# Mutation review of a nanobody against HhA

The target was the bacterial protein HhA: MIHLFSAGIKMAKTKQEWLYQLRRCSSVNTLEKIIHKNRDSLLNSERESFNSAADHRLAELITGKLYDRIPKEIWKYVR

The starting nanobody, numbered sequentially rather than by an antibody scheme: QVQLQESGGGLVQAGDSLRLSCAASGRTSSLYAMGWFRQAPGKEREFVAASGLSTYYADSVKGRFTISRNNAKNTVYLQMNSLKPEDTAVYYCVAGTFLGWFRGRSGPDSLYWGQGTQVTVSS

Computed backbone of the complex, before any changes:
């Protein structure tokens, strides 16, 4: 039986898996370096999940709060 | 500093499409995200869409509007399909640094704003 994950196919991480990894990062400068480092190594199927998780973690670092999901209100802080 | 120039607004009928463009010039290397807000007469300015690393939409436009971005040209686009009279507003391009978008501050120090382009949708 061929294992679903073993046929030489790299498993794409979900947004939540990426966010879990990115939450180990505690500064914006470190996160920016991680974003730049990963751009070349991401599977095409991972790019949206990674980008969404990176936006999420950037918002958490600047606001000082952890979120289950980014509220749309964070994009609406402009008055 | 950063200057934003919108284009593509106009008068259309319900059901029509328009494409807005916004080009950024100046010190654009620090921009994190670009997006669109709109303000109808007598109403508060409201969020429409933003392009950070991913894209984000207000519920009222999701599925009808599409934001896209050309980073090489420092240009953001808003494709507006299935326009409704309630979409009538001045549409403002917005761009900013990471801190400008996420600190909850407003005004020139936090975000850069275009002059706006009028979109009018008649029934």
């Amino acid at each position: 039986m061929i294992h679903l994950f073993s046929a030489g196919i790299k498993m794409a991480k979900t947004k939540q898996e990426w966010l879990y990894q990115l939450r180990r990062c505690s500064s914006v400068n470190t996160l920016e370096k991680i974003i730049h480092k990963n751009r070349d190594s991401l599977l095409n199927s991972e790019r949206e999940s990674f980008n969404s998780a990176a936006d999420h973690r950037l918002a958490e670092l600047i606001t000082g709060k952890l979120y289950d999901r980014i509220p749309k209100e964070i994009w609406k802080y402009v008055r | 500093q950063v200057q934003l120039q919108e284009s593509g607004g106009g008068l259309v009928q319900a059901g029509d499409s328009l494409r807005l463009s916004c080009a950024a010039s100046g010190r654009t290397s620090s921009l994190y995200a670009m997006g669109w807000f709109r303000q109808a007469p007598g109403k508060e300015r409201e969020f429409v869409a933003a392009s950070g690393l991913s894209t984000y939409y207000a519920d009222s436009v999701k599925g009808r509007f599409t934001i896209s971005r050309n980073n090489a040209k420092n240009t953001v686009y808003l494709q507006m399909n299935s326009l409704k009279p309630e979409d009538t507003a001045v549409y403002y391009c917005v761009a900013g640094t990471f801190l400008g978008w996420f600190r909850g501050r407003s005004g020139p120090d936090s975000l850069y704003w275009g002059q706006g382009t009028q979109v009018t949708v008649s029934s």

All structures and binding effects described here were computed, and none was measured.

## 1. Leu53Tyr + Ser54Gly

In the binder's CDR2, Leu53 lay against target Asn51, Ala54 and Asp55, while Ser54 hydrogen-bonded to target Glu48. With Leu53Tyr + Ser54Gly, predicted binding came out stronger than for the starting design, and this variant became the reference for the next step.

Tyr53 additionally reached target Ile35 and Leu58. Gly54 gave up the Glu48 bond, but both positions kept their backbone hydrogen bonds to Asp55. The ring's wider hydrophobic coverage may have helped, although either mutation could have been responsible.

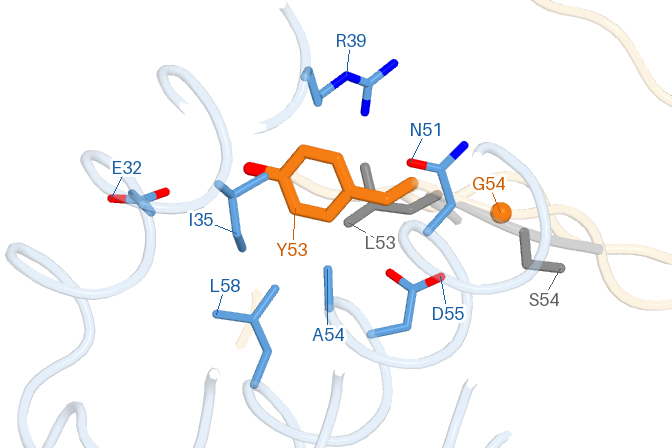
Leu53Tyr + Ser54Gly near target Ile35, Asn51, Asp55 and Leu58, with old side chains gray, new ones orange and target residues blue. The close-ups each come from a single predicted structure, whose polar contacts are dashed; the discussion ignores those that don't recur across predictions.

## 2. Tyr53Asp + Leu111Tyr

Binder Tyr53 covered the target patch around Ile35 and Asp55, and CDR3 Leu111 touched target Val78. The predicted effect of Tyr53Asp + Leu111Tyr on binding was strongly unfavorable.

No reliable complex emerged. A carboxylate beside target Asp55 could have been repelled, but the mutations were not separated.

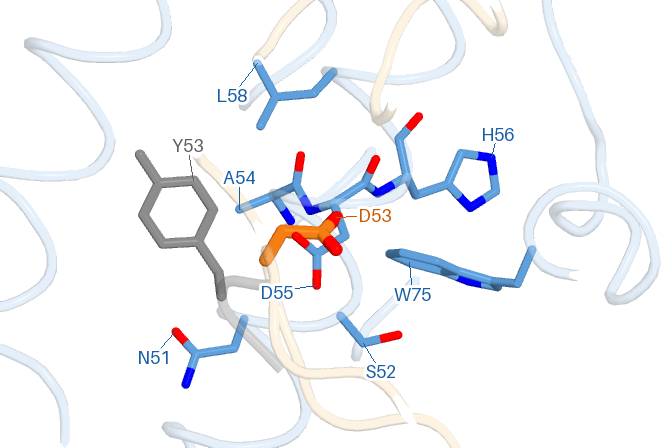
Tyr53Asp, overlaid on the reference pose, near target Asn51, Ala54 and Asp55.

## 3. Tyr56Leu + Phe102Tyr

CDR2 Tyr56 hydrogen-bonded to target Asp55 and rested against Trp75; CDR3 Phe102 sat among target Leu58, Ala59, Ile62 and Ile74. In the prediction, Tyr56Leu + Phe102Tyr performed worse than the reference.

Its placement was uncertain. Leucine could not supply the side-chain hydrogen bond, and the added hydroxyl at 102 may have suited the nonpolar surroundings poorly.

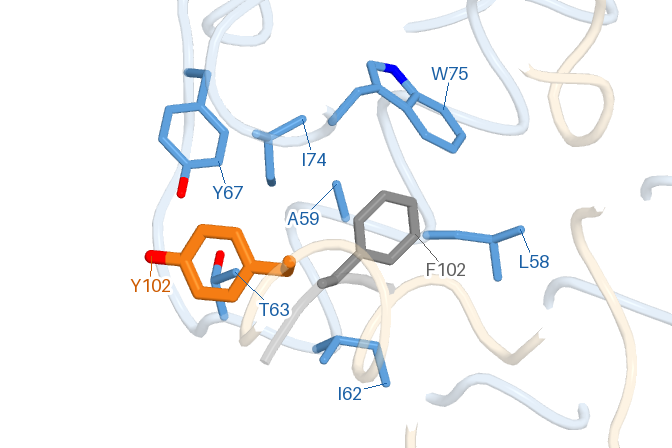
Phe102Tyr, overlaid on the reference pose, near target Leu58, Ala59, Ile62 and Ile74.

## 4. Gly54Asp + Tyr56Trp

Binder Gly54 and Tyr56 both hydrogen-bonded to target Asp55, the glycine through its backbone. Versus the reference, Gly54Asp + Tyr56Trp was predicted to be much the weaker binder.

The complex could not be modelled reliably. Plausibly, Asp54 brought negative charge too near target Glu48 and Asp55, or tryptophan could not reproduce the tyrosine's bond.

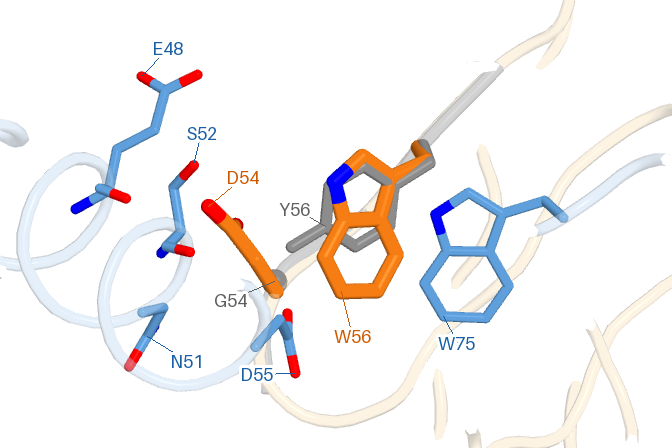
Gly54Asp + Tyr56Trp, overlaid on the reference pose, near target Glu48, Asp55 and Trp75.

## 5. Gly52Leu

CDR2 Gly52 only grazed target Asp55. With Gly52Leu, computed binding came out stronger, and the variant became the reference.

Leu52 settled against target Asp55 and Trp75. It probably filled space that glycine had left empty, giving the indole ring another nonpolar neighbor.

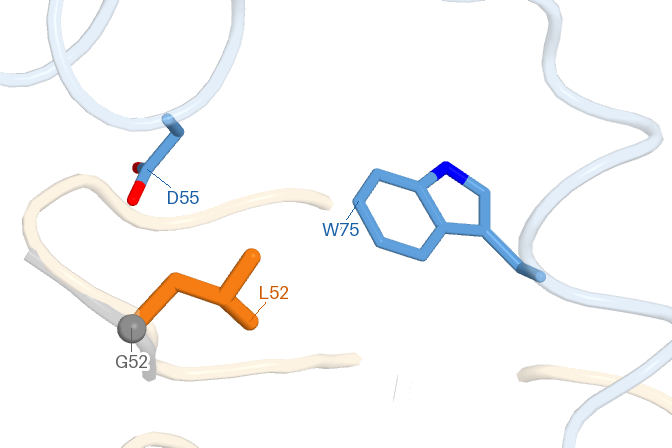
Gly52Leu beside target Asp55 and Trp75.

## 6. Leu99Gly + Arg103Lys

Leu99 and Arg103, both in CDR3, leaned on target Ile62. Leu99Gly + Arg103Lys was evaluated for binding, and the prediction was strongly favorable, making it the new reference.

Both new residues made only glancing contact. However, binder Phe98 gained target Leu31 and Ile35, and binder Leu111 gained Arg79, while Tyr53 left Leu58. Removing bulk may have let the loop seat Phe98 better, though the credit belonged to the pair.

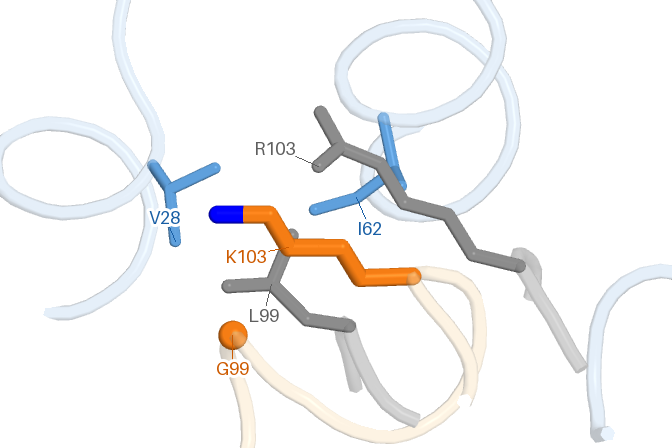
Leu99Gly + Arg103Lys near target Val28 and Ile62.

## 7. Trp101Ser

CDR3 Trp101 lay against target Trp75 and Val78. The Trp101Ser variant performed far worse than the reference in the prediction.

Ser101 held no stable contact, binder Phe98 lost target Leu31 and Ile35, and binder Phe102 lost Leu58. The large ring apparently both covered the target and braced its CDR3 neighbors.

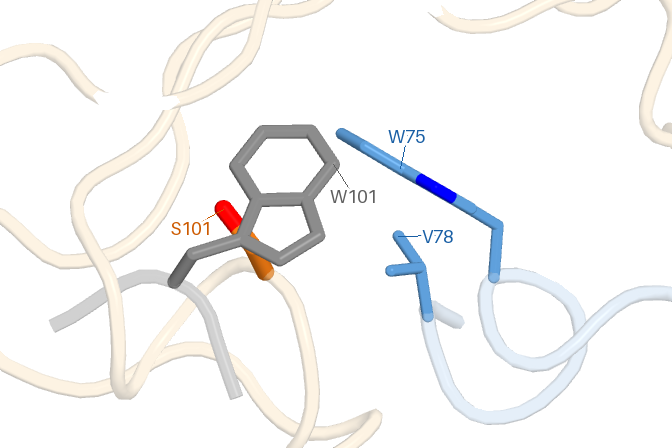
Trp101Ser near target Trp75 and Val78.

## 8. Tyr53Leu + Gly99Tyr

Binder Tyr53 now touched target Ile35, Arg39, Asn51, Ala54 and Asp55, while Gly99 skimmed Val28 and Ile62. Versus the reference, Tyr53Leu + Gly99Tyr was probably a far weaker binder.

Leu53 fell short of Arg39. Tyr99 made fuller contact with Val28 and Ile62, but binder Phe98 lost target Leu31 and Ile35, suggesting that bulk at 99 displaced a more useful neighbor.

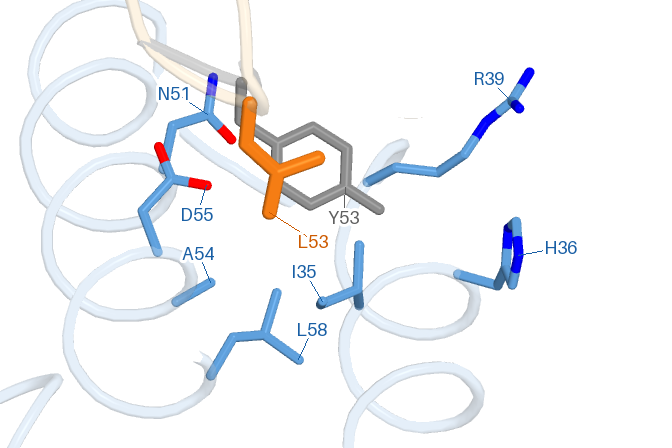
Tyr53Leu near target Ile35, Arg39, Asn51 and Asp55.

## 9. Leu52Val + Tyr53Leu

Binder Leu52 met target Asp55 and Trp75, and Tyr53 extended to Arg39. With Leu52Val + Tyr53Leu, predicted binding came out far weaker than for the reference.

Val52 lost Trp75, and Leu53 lost target Arg39 and Ala54. The backbone bonds at 53 survived, so the shorter reach of one or both side chains was the likely cost.

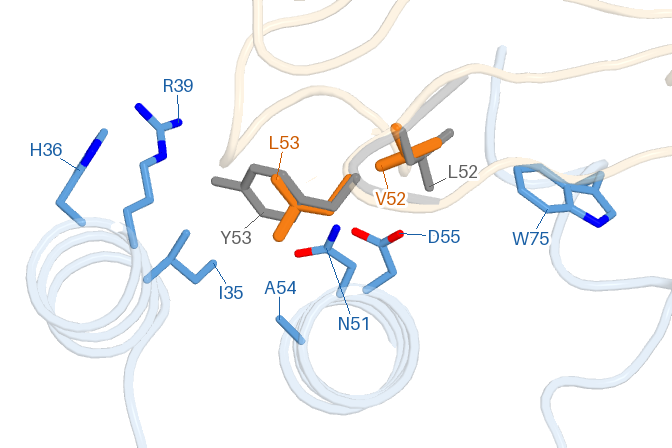
Leu52Val + Tyr53Leu near target Arg39, Ala54, Asp55 and Trp75.

## 10. Leu52Arg + Gly54Thr

Binder Leu52 adjoined target Asp55 and Trp75, and the Gly54 backbone bonded to Asp55. The computed verdict on Leu52Arg + Gly54Thr was strongly unfavorable.

No dependable binding arrangement was found, although arginine could in principle pair with Asp55. Its charge in a nonpolar slot, or threonine's branching in the loop, may have interfered.

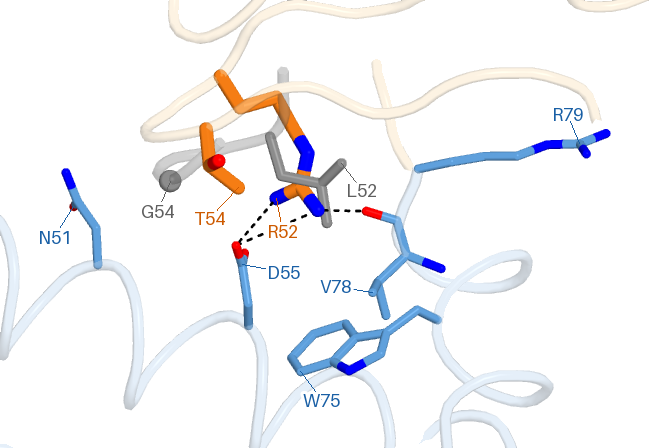
Leu52Arg + Gly54Thr near target Asn51, Asp55 and Trp75.

## 11. Gly54Asn + Tyr56Asn

Binder Gly54 and Tyr56 shared target Asp55, with the tyrosine also touching Trp75. In modelling, Gly54Asn + Tyr56Asn performed far worse than the reference.

The pose was unresolved. Asparagine can donate hydrogen bonds, but at 56 it probably lacked tyrosine's reach and aromatic surface; the share due to Asn54 was unknown.

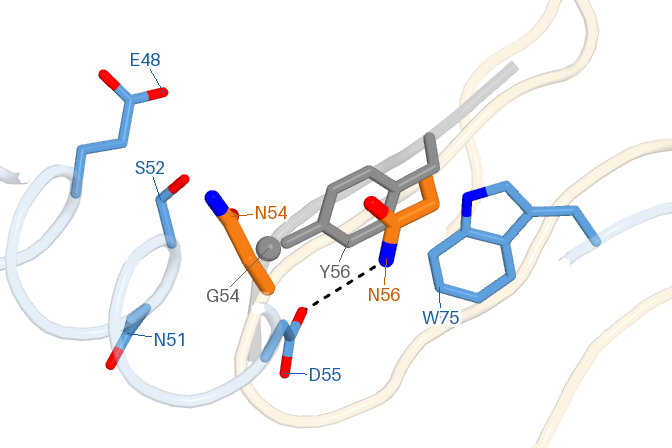
Gly54Asn + Tyr56Asn near target Asn51, Asp55 and Trp75.

## 12. Tyr32Arg + Tyr53Lys

CDR1 Tyr32 hydrogen-bonded to target Asp55 and touched Leu58, while binder Tyr53 lay against target Ile35 and Arg39. Versus the reference, Tyr32Arg + Tyr53Lys was expected to bind far more weakly.

No trustworthy pose resulted. Positive charges near Asp55 seemingly could not replace the rings, and Lys53 may have been repelled by Arg39.

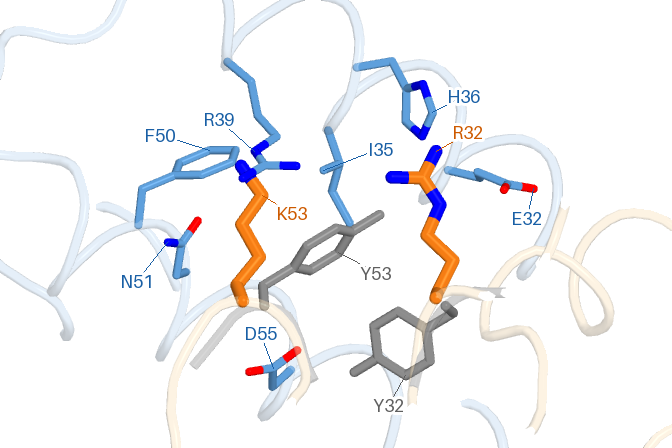
Tyr32Arg + Tyr53Lys, overlaid on the reference pose, near target Glu32, Ile35, Arg39 and Asp55.

## 13. Gly99Trp

Binder Gly99 lightly brushed target Val28 and Ile62. With Gly99Trp, computed binding came out far weaker than for the reference.

Trp99 and binder Phe98 both engaged Ile62, but binder Phe37 and Ala50 lost target Trp75. The added bulk may have shifted the whole nanobody. This single mutation supported the reading from steps 6 and 8 that position 99 was best kept small.

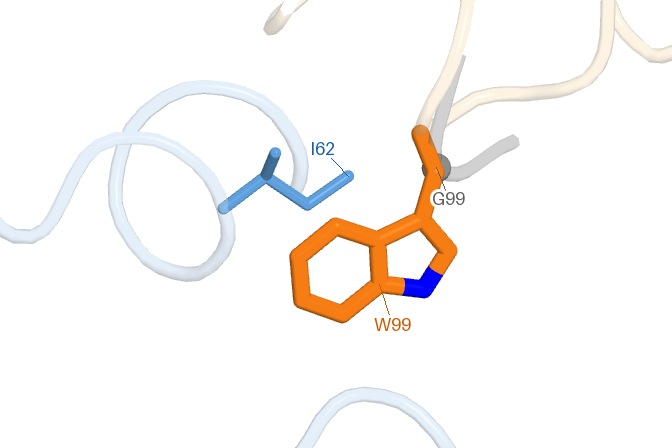
Gly99Trp beside target Ile62, with the reference binder overlaid on the new pose.

## 14. Tyr32Asn + Lys103Leu

Binder Tyr32 contacted target Asp55 and Leu58, and Lys103 grazed Ile62 and Tyr77. The predicted effect of Tyr32Asn + Lys103Leu on binding was strongly unfavorable.

Leu103 nestled against target Ile62 and Thr63, but Asn32 had no lasting partner. The new hydrophobic contact probably could not offset losing the tyrosine's bond to Asp55.

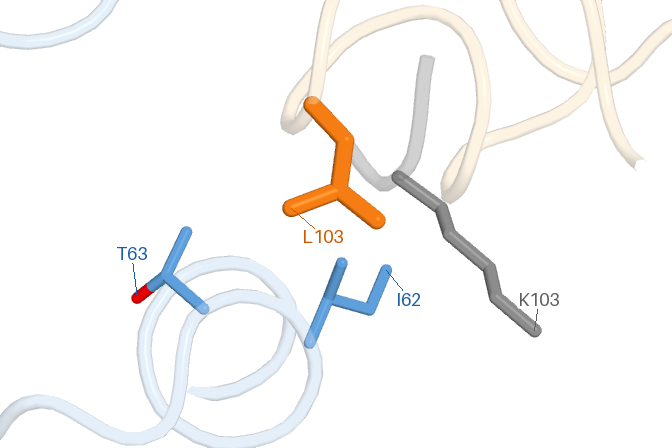
Lys103Leu beside target Ile62 and Thr63.

## 15. Tyr32Leu + Gly54Ser

Binder Tyr32 and Gly54 each hydrogen-bonded to target Asp55. Against the target, Tyr32Leu + Gly54Ser was predicted to perform far worse than the reference.

Ser54 kept the backbone bond and regained the starting design's bond to target Glu48. Leu32 only skimmed target Glu32, leaving Asp55 and Leu58. That loss was the likelier cause, though serine may have contributed.

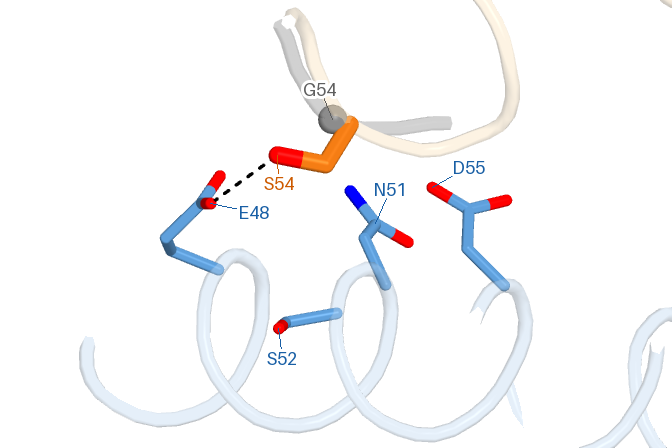
Gly54Ser near target Glu48, Asn51 and Asp55.

## 16. Tyr53Leu + Phe98Arg

Binder Tyr53 reached target Arg39, and Phe98 spread across target Val28, Leu31, Glu32, Ile35 and Leu58. Versus the reference, Tyr53Leu + Phe98Arg was probably much the weaker binder.

Arg98 formed a salt bridge with Glu32 and touched target Ile62, but abandoned the ring's hydrophobic patch. Leu53 again missed Arg39, and the bridge from binder Asp59 to target Lys72 disappeared. The new ion pair apparently could not repay these losses.

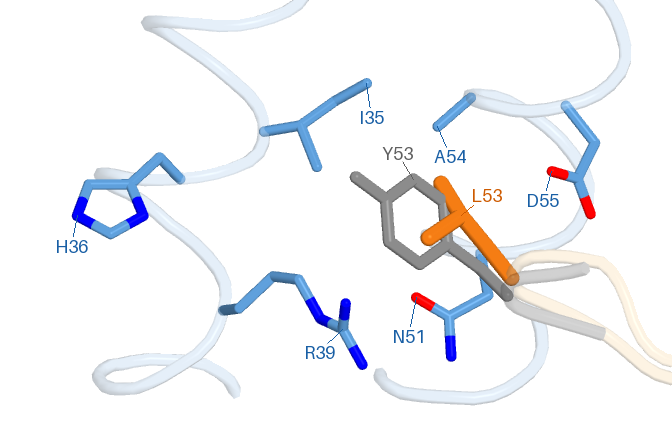
Tyr53Leu near target Ile35, Arg39, Asn51 and Asp55.

## 17. Tyr32Asn

Binder Tyr32 bonded to target Asp55 and rested on Leu58. With Tyr32Asn alone, predicted binding came out far weaker than for the reference.

Asn32 made no steady contact, binder Phe37 and Ala50 lost target Trp75, and binder Phe98 lost Val28. The tyrosine probably helped hold the wider interface in register, and its loss could by itself have explained step 14.

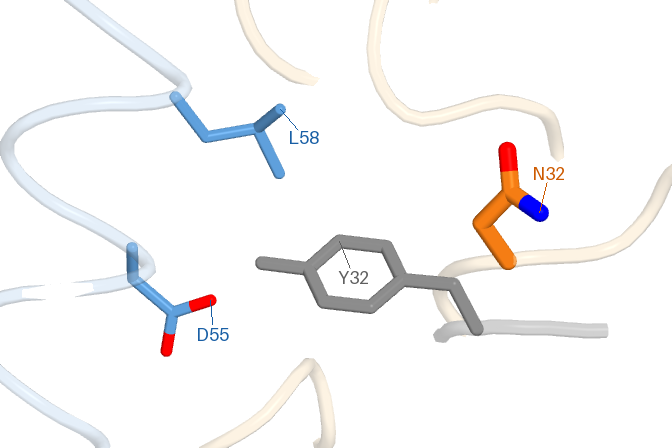
Tyr32Asn near target Asp55 and Leu58.

## The final design and what HhA wants

The best design came from step 6 and carried Gly52Leu + Leu53Tyr + Ser54Gly + Leu99Gly + Arg103Lys. Its interface was modelled with confidence, and its predicted binding was far stronger than that of the starting design.

Final sequence: QVQLQESGGGLVQAGDSLRLSCAASGRTSSLYAMGWFRQAPGKEREFVAASLYGTYYADSVKGRFTISRNNAKNTVYLQMNSLKPEDTAVYYCVAGTFGGWFKGRSGPDSLYWGQGTQVTVSS

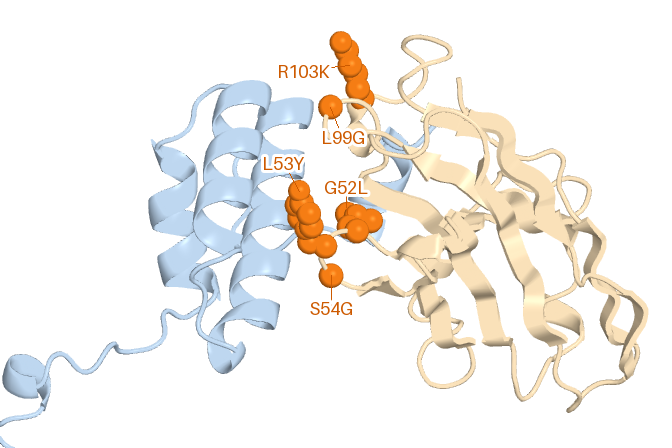
The final complex, with the target pale blue, the binder pale orange and side chains that differ from the start as orange spheres.

The predictions favored surrounding target Asp55 with neutral hydrogen-bonding groups: the side chains of binder Tyr32 and Tyr56, and the backbone at 53 and 54. Tyrosine at 53 also reached target Ile35 and Arg39, and glycine was the preferred residue at 54, although those positions and 56 were only changed in pairs.

They also favored nonpolar cover for the target's hydrophobic surfaces. Binder Leu52 and Trp101 met target Trp75, both supported by single mutations, with help from framework Phe37 and Phe47. Binder Phe98 and Phe102 covered the patches around target Leu31, Leu58 and Ile62, apparently aided by glycine at 99. At the edges, binder Leu111 and Trp113 met target Val78 and Arg79, and binder Asp59 paired with target Lys72.

The predictions argued against bulk at binder position 99, small replacements for Tyr32 or Trp101, and charged residues at 32, 52 to 54 or 98, though the charges were only tried alongside other mutations. A new local contact was no guarantee of better predicted binding when established contacts were lost with it.